# A Nanobody at the Helical Face of a DUF2493 Protein

A glutamate near the end of a helix marked the site on the target, a bacterial DUF2493 domain-containing protein. This acidic residue lay beside a largely nonpolar patch of leucine, valine and alanine side chains.

Target sequence: MRILITGATTWHDDEAIRRELSKLGRAGTVVTGDTPGIDALAISVARELGFEVVPMKKNRADYRAFPGEGWKGLNVRMLETGVDLVLAFHADFDTPGCARGTRHAVELAQSAGIEVRVCRS

Starting nanobody (VHH) sequence: QWQLVESGGGLVQAGGSLRLSCTASGFTLSKYNLGWYRQTAGNEREWVAFIDRSGSADYADSVKGRFTISRDNAKNTVYLQMNSLKPEDTAVYYCAAGLFLDKPLIELIRYWGQGTPVTVSS

In silico complex, binder last:
């Protein structure tokens, strides 16, 4: 099972991440981006729980596909690794003008028929 | 550990036909949209044909009516039937798999075959 973890760069609640990953059982791979907050916490928590972790970074192909918005390219590439589930952690997910990166990943996943779970708190 | 392997390329006279196959190992094609692309020396890879997970197909204008893409999920394989071939169809043909092949994001495609050459002689 391959899980994308995404969310707020200000996310600091590692227990929420641990809770959601623990619901899945013990086996799997966690894919993350390269930001502080959610990605850094997800890497730490996933390793503690025995998940394989695949951190990914924006690259030139992302910026060629999305000039000025390489984060969109990274979201595409993360999902294309064969993600089965997206776990999104963002307190402001429902706030207009907030959570642009997280919402983009969620909407892409939904368009591809990938299950999404949003944790607001 | 994943692989896409094309086969069925070769030399054919103009007006002839070829059937390309592309078989996946290490992952399941049924999860993905599938496509064929082609490339000539010194040029960028160009889109040829697309088939979504439901079997709905679309084609580049230059091949419409001559080429047919199909998929066989049980065999983990995508096909390109190429009829009425022209010298300008000469290229290396690549299969691809991806969730977002319907978007113009060729630089972000993860799953590519290694290519099969097709030469159409006049």
């Amino acid at each position: 099972m391959r899980i994308l973890i995404t969310g707020a760069t200000t996310w600091h609640d590692d227990e929420a991440i641990r809770r959601e990953l623990s619901k899945l059982g013990r086996a799997g791979t966690v894919v993350t981006g390269d930001t502080p907050g959610i990605d850094a916490l997800a890497i730490s928590v996933a390793r503690e729980l025995g998940f394989e972790v695949v951190p990914m970074k924006k690259n030139r192909a992302d910026y060629r596909a999305f000039p000025g918005e390489g984060w969109k390219g990274l979201n595409v590439r993360m999902l294309e690794t064969g993600v089965d589930l997206v776990l999104a952690f963002h307190a402001d997910f429902d706030t207009p003008g907030c959570a642009r990166g997280t919402r983009h990943a969620v909407e892409l996943a939904q368009s591809a028929g990938i299950e999404v779970r949003v944790c607001r708190s | 550990q994943w692989q896409l392997v094309e086969s069925g390329g070769g030399l054919v006279q103009a007006g002839g036909s070829l059937r390309l196959s592309c078989t996946a190992s290490g992952f399941t094609l049924s999860k993905y949209n599938l496509g064929w692309y082609r490339q000539t020396a010194g040029n960028e890879r160009e889109w040829v044909a697309f088939i979504d997970r439901s079997g709905s197909a679309d084609y580049a204008d230059s091949v419409k009516g001559r080429f047919t893409i199909s998929r066989d999920n049980a065999k983990n394989t995508v096909y390109l039937q190429m009829n009425s071939l022209k010298p300008e169809d000469t290229a290396v043909y690549y299969c691809a798999a991806g969730l977002f092949l319907d978007k113009p994001l060729i630089e972000l495609i993860r799953y590519w075959g290694q290519g099969t050459p097709v030469t159409v002689s006049s």

All complexes described here were modeled, and the binding outcomes were predicted from them rather than measured. Numbering runs sequentially along each chain and follows no antibody scheme.

In the starting design, CDR3 residues Leu99 and Phe100 made backbone hydrogen bonds to that glutamate, Glu80, and rested against target Leu79 and Ala112. Binder Leu108 lay among target Ala61, Ala65, Gly73, Val76 and Arg77, while Lys31 of CDR1 formed a salt bridge with target Asp84. This design served as the first lead.

## 1. Leu99→Gly and Leu108→Glu

Introducing Leu99→Gly and Leu108→Glu into CDR3 was predicted to lower binding sharply. The mutant could not be placed reliably on the target. Glycine removed the side chain that had met target Leu79 and Ala112, and glutamate brought charge to a mostly nonpolar patch. Either could have been responsible, and neither was kept.

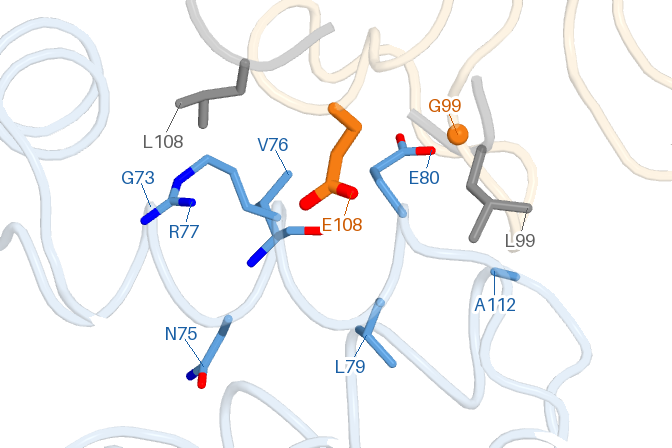
Binder Leu99→Gly and Leu108→Glu laid onto the earlier pose near target Val76, Arg77, Leu79 and Glu80, with old side chains gray, new ones orange and target residues blue. Throughout, dashed lines are the polar contacts of just the one model drawn; the description keeps to bonds found in a majority of the models.

## 2. Tyr32→Thr

For Tyr32→Thr in CDR1, predicted binding deteriorated greatly relative to the current lead. Tyrosine had only grazed target Glu80 and Gly82, and threonine held no lasting contact. Binder Leu105 gained target Ala65, but the bridge from Lys31 to target Asp84 disappeared. The ring may have helped position the neighboring lysine, and it was retained.

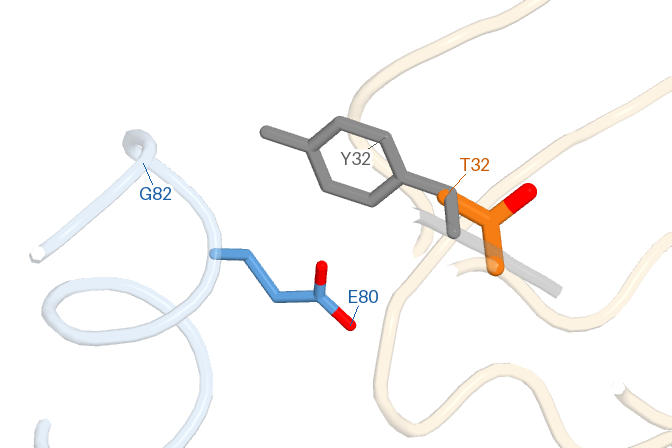
Binder Tyr32→Thr beside target Glu80 and Gly82.

## 3. Tyr32→His

The Tyr32→His mutant was expected to bind much more weakly than the current lead. Histidine also found no stable partner. Lys31 again lost target Asp84, and binder Leu99 lost target Ala112. A smaller, more polar ring apparently could not stand in for tyrosine, so the lead was unchanged.

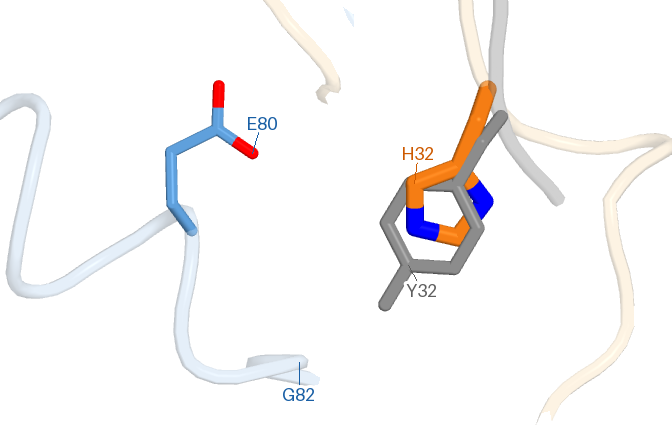
Binder Tyr32→His beside target Glu80 and Gly82.

## 4. Gly98→Arg

In the model, Gly98→Arg appeared to leave the binder far worse at binding the target. This CDR3 glycine had lightly touched target Glu80, and the mutant had no dependable bound arrangement. A long side chain may have crowded the interface or restricted the backbone leading into binder Leu99 and Phe100. Glycine stayed.

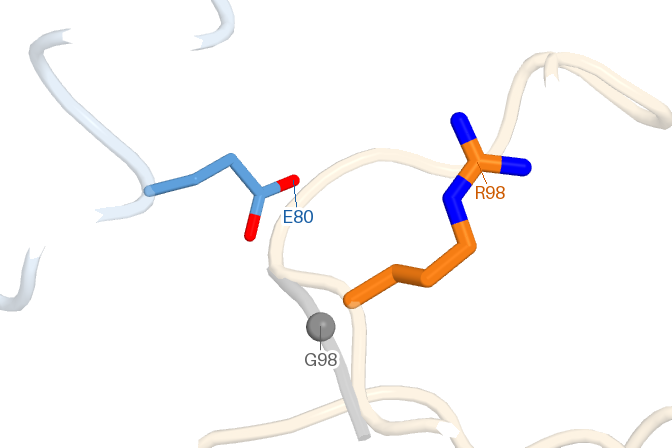
Binder Gly98→Arg near target Glu80.

## 5. Gly98→Glu and Leu108→Ile

With Gly98→Glu and Leu108→Ile, the complex was predicted to form much less readily. No trustworthy pose emerged. The new carboxylate might have repelled target Glu80, while isoleucine, which branches closer to the backbone than leucine, might have fitted poorly against target Val76 and Arg77. The effects could not be separated, and both changes were dropped.

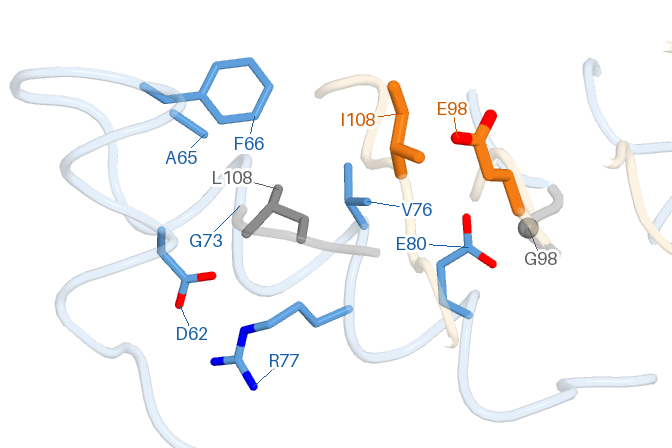
Binder Gly98→Glu and Leu108→Ile laid onto the earlier pose near target Ala65, Val76, Arg77 and Glu80.

## 6. Gly98→Arg and Leu108→Phe

In terms of computed binding, Gly98→Arg with Leu108→Phe was a long step backward from the current lead. The binder's placement was again uncertain. Arginine had already been damaging alone, so this discarded mutant showed only that a larger, aromatic side chain at binder position 108 did not rescue it.

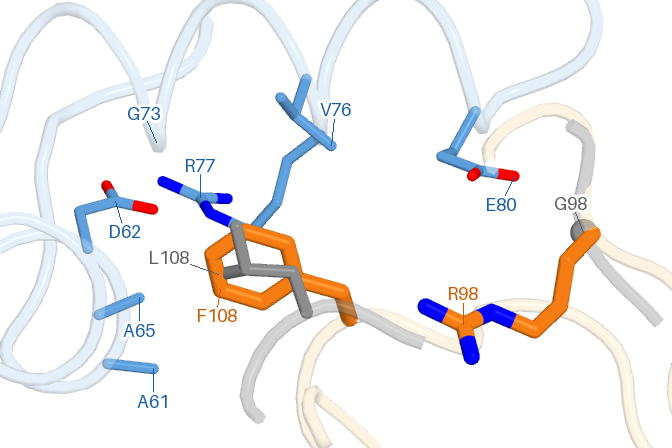
Binder Gly98→Arg and Leu108→Phe with target Ala61, Ala65, Val76, Arg77 and Glu80.

## 7. Arg53→Trp

Introducing Arg53→Trp into CDR2 lowered predicted binding substantially. Arginine had just reached target Ala112, whereas the bulky indole made no persistent contact. Binder Lys31 also lost its bridge to target Asp84, as in the threonine and histidine mutants at position 32, which suggested an indirect disturbance of CDR1. Arginine was kept.

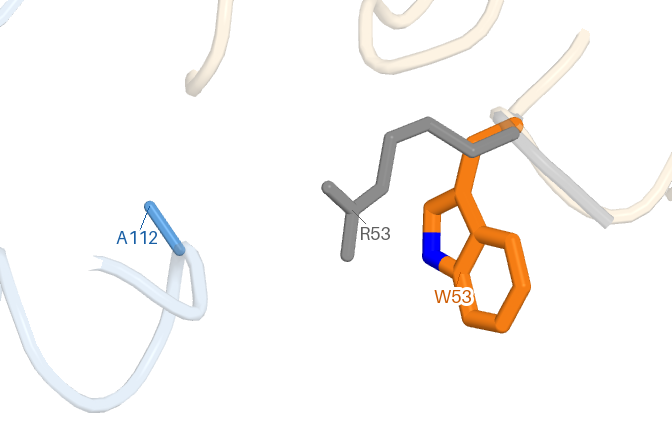
Binder Arg53→Trp near target Ala112.

## 8. Arg110→Ser

For Arg110→Ser in CDR3, modeled binding deteriorated markedly relative to the current lead. Arginine had leaned on target Thr81, while the short, polar serine merely brushed Glu80. Binder Arg53 gained a hydrogen bond to the backbone of target Ser111 and packing against Ala112. The contacts therefore did not readily explain so large a loss. Serine was set aside.

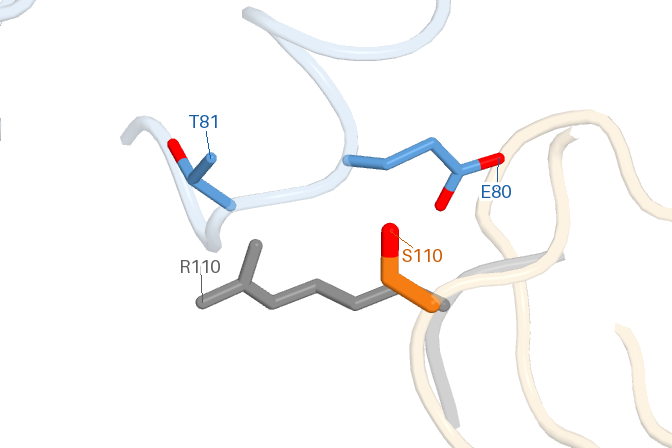
Binder Arg110→Ser beside target Glu80 and Thr81.

## 9. Leu108→Val

The Leu108→Val mutant was predicted to show far weaker binding than the current lead. It had no well-defined position on the target. Valine is also hydrophobic but is a carbon shorter, and it probably could not span the surface from target Ala61 and Ala65 to Val76 and Arg77. The starting design remained the lead.

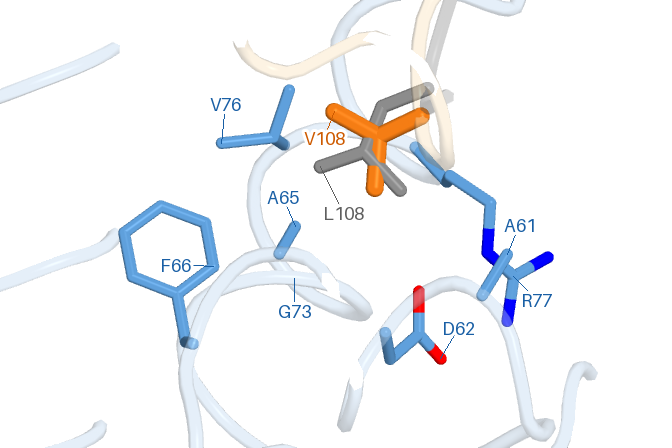
Binder Leu108→Val among target Ala61, Ala65, Gly73, Val76 and Arg77.

## 10. Tyr32→Phe and Arg110→Ala

In the model, Tyr32→Phe with Arg110→Ala appeared to leave the binder better at binding the target. Phe32 settled against target Gly82, which tyrosine had only skimmed, and Ala110 met target Glu80 in place of arginine's contact with Thr81. Binder Lys31, Arg53 and Tyr111 gained hydrogen bonds to the target backbone at Gly82, Ala112 and Thr81, respectively, although Phe100 lost target Val76.

Removing a hydroxyl and a long charged side chain may have allowed a closer fit, but neither change was tested alone. Both were carried forward in the new lead.

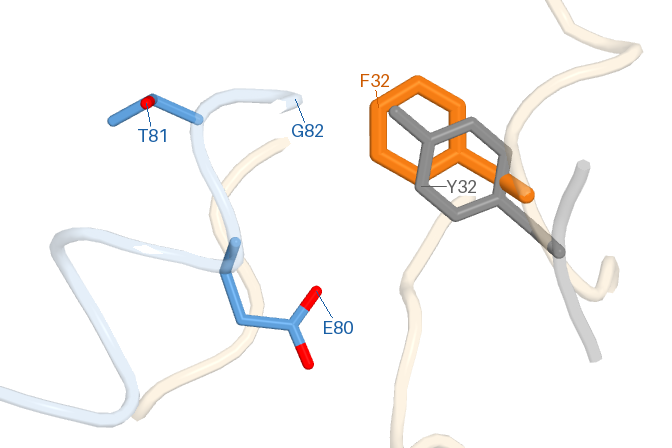
Binder Tyr32→Phe beside target Glu80, Thr81 and Gly82.

## 11. Arg53→Asn and Gly98→Arg

With Arg53→Asn and Gly98→Arg, the complex was expected to form far less readily than that of the current lead. Its geometry was unresolved. Asparagine may have been too short to keep the hydrogen bond to target Ala112, but Gly98→Arg, harmful by itself earlier, could have sufficed. Neither change was adopted.

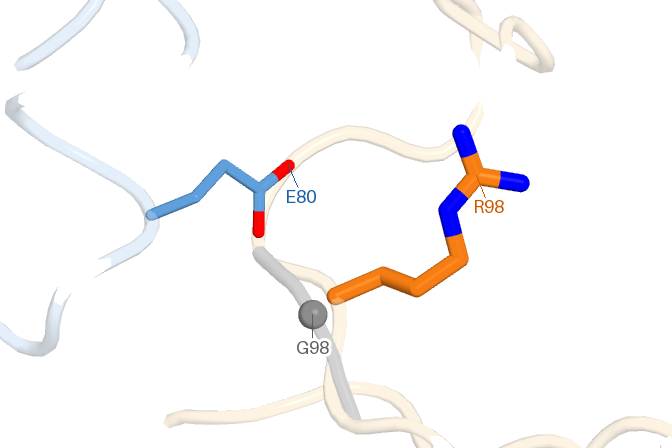
Binder Gly98→Arg with target Glu80.

## 12. Phe100→Asn

For predicted binding, Phe100→Asn was a major step backward from the current lead. The CDR3 ring had covered the target's Leu79, Glu80, Leu108 and Ala112, and no reliable pose was found without it. A small polar amide presumably could not bury this largely hydrophobic surface. Phenylalanine remained.

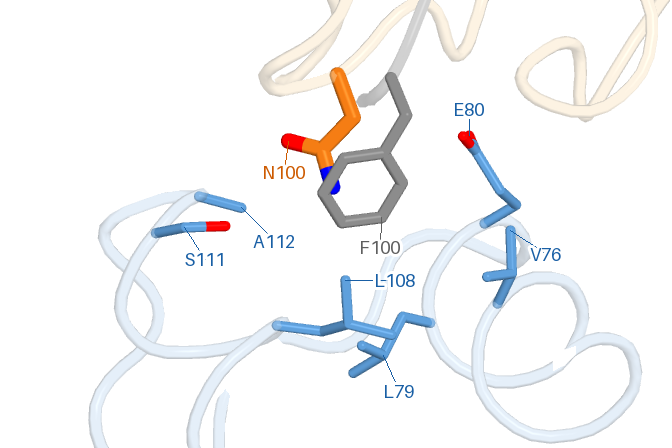
Binder Phe100→Asn laid onto the earlier pose near target Leu79, Glu80, Leu108 and Ala112.

## 13. Leu99→Lys and Leu108→Phe

Introducing Leu99→Lys and Leu108→Phe was computed to lower binding severely. The model gave no convincing arrangement from which to read new contacts. Lysine may have placed a charge against target Leu79, and the rigid phenyl ring may have fitted badly between target Ala65 and Val76. Neither cause was isolated, and the lead stood.

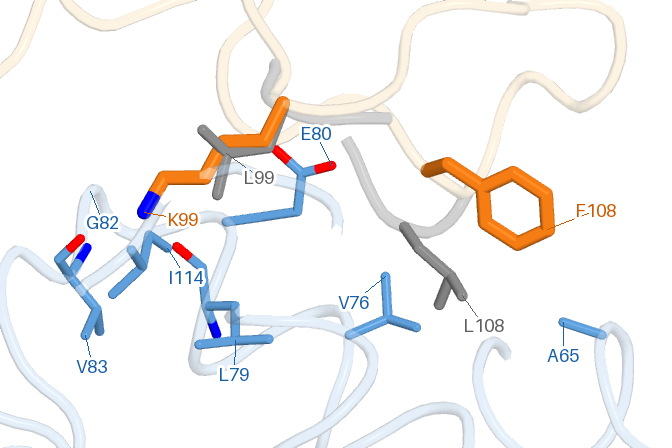
Binder Leu99→Lys and Leu108→Phe laid onto the earlier pose near target Ala65, Val76, Leu79 and Glu80.

## 14. Leu108→Val and Ala110→Lys

For Leu108→Val with Ala110→Lys, predicted binding deteriorated steeply relative to the current lead. Valine kept target Val76 and Arg77 but lost Ala61 and Ala65, consistent with its shorter reach. Lysine lay against target Thr81 instead of Glu80. New contacts from binder Phe100 to target Val76 and from binder Glu107 to target Ala61 evidently did not compensate, and the pair was dropped.

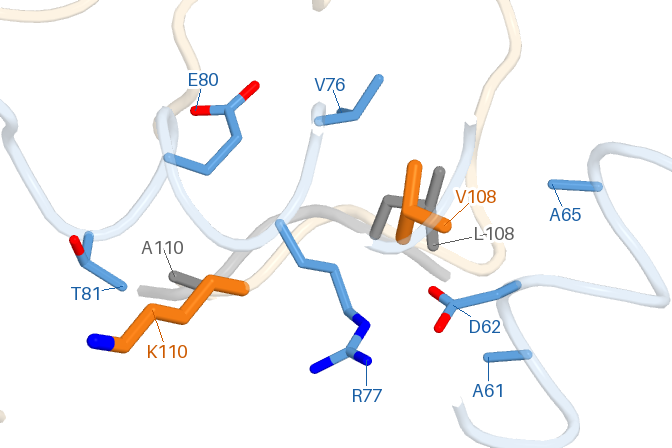
Binder Leu108→Val and Ala110→Lys with target Ala61, Ala65, Val76, Arg77, Glu80 and Thr81.

## 15. Leu108→Val

The single Leu108→Val mutant, now in the Phe32 and Ala110 background, was expected to bind much more weakly than the current lead. Valine retained only target Ala65, and the binder shifted. Its Trp2, Lys31 and Phe32 picked up packing against target Thr81, Gly82 and Glu80, respectively. However, Phe32 left target Gly82, Leu105 left target Phe66, and Glu107 lost a salt bridge to target Arg64. Leucine, which was kept, thus seemed to help hold the whole binder in register.

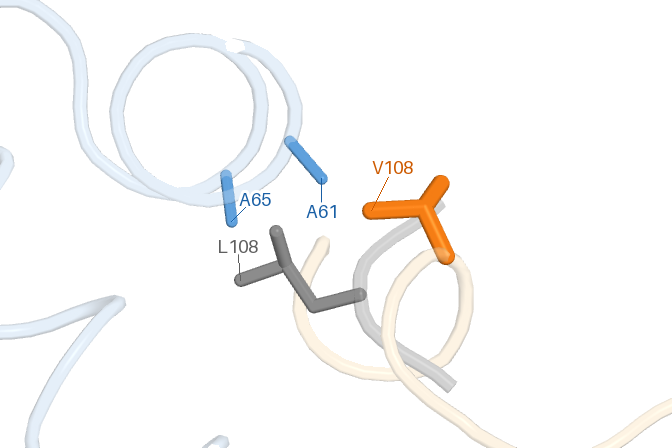
Binder Leu108→Val near target Ala61 and Ala65, with the old binder laid onto the new pose.

## 16. Leu99→Tyr

In the model, Leu99→Tyr appeared to leave the binder better at binding the target. Tyrosine preserved the packing against target Leu79 and Glu80 and the backbone hydrogen bond to Glu80. It also reached target Gly82, Ala112 and Ile114 and hydrogen-bonded to the backbone of Val83. Elsewhere, binder Lys31 gained packing against target Gly82, as did Leu105 against target Val76. The ring probably filled nonpolar space beyond leucine's reach while presenting its hydroxyl to the target loop. This change was kept.

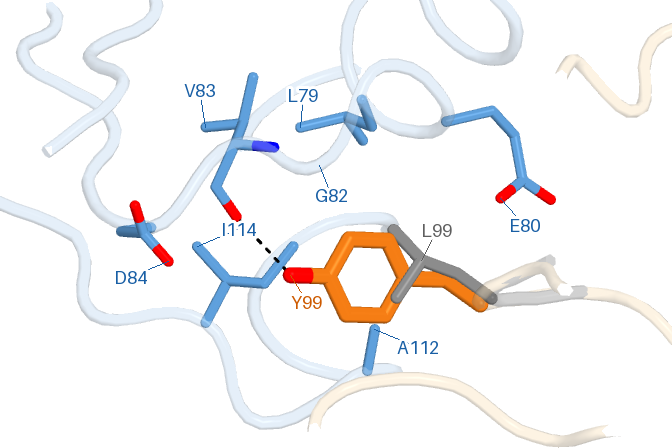
Binder Leu99→Tyr among target Leu79, Glu80, Gly82, Val83, Ala112 and Ile114.

## The final design and the target's preferences

The best design combined Tyr32→Phe, Leu99→Tyr and Arg110→Ala. Its predicted binding was far better than that of the starting nanobody, and its interface was modeled with confidence.

Final sequence: QWQLVESGGGLVQAGGSLRLSCTASGFTLSKFNLGWYRQTAGNEREWVAFIDRSGSADYADSVKGRFTISRDNAKNTVYLQMNSLKPEDTAVYYCAAGYFLDKPLIELIAYWGQGTPVTVSS

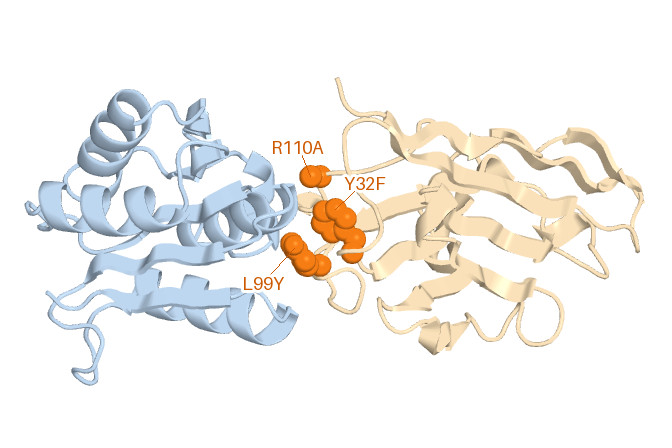
The whole final complex, with the target pale blue, the binder pale orange and side chains that differ from the start as orange spheres.

The predictions favored an interface carried by hydrophobic CDR3 side chains of particular shapes. Binder Tyr99 and Phe100 supplied aromatic rings against target Leu79 and Ala112, along with backbone hydrogen bonds to Glu80. Binder position 108 was best served by leucine, long enough to span from target Ala61 and Ala65 to Val76 and Arg77, with binder Leu105 packing nearby.

Around this core, the models favored glycine at binder position 98 and the pairing of Phe32 with a small Ala110. Binder Lys31 and Glu107 provided charges complementary to target Asp84 and Arg64, while Lys31, Arg53 and Tyr111 hydrogen-bonded to the target backbone.

The predictions argued against shortening binder Leu108, placing smaller polar residues at 32 or 100, and introducing arginine at 98, tryptophan at 53 or serine at 110. Charges at 99 and 108 also fared poorly, though they were tested only alongside other changes.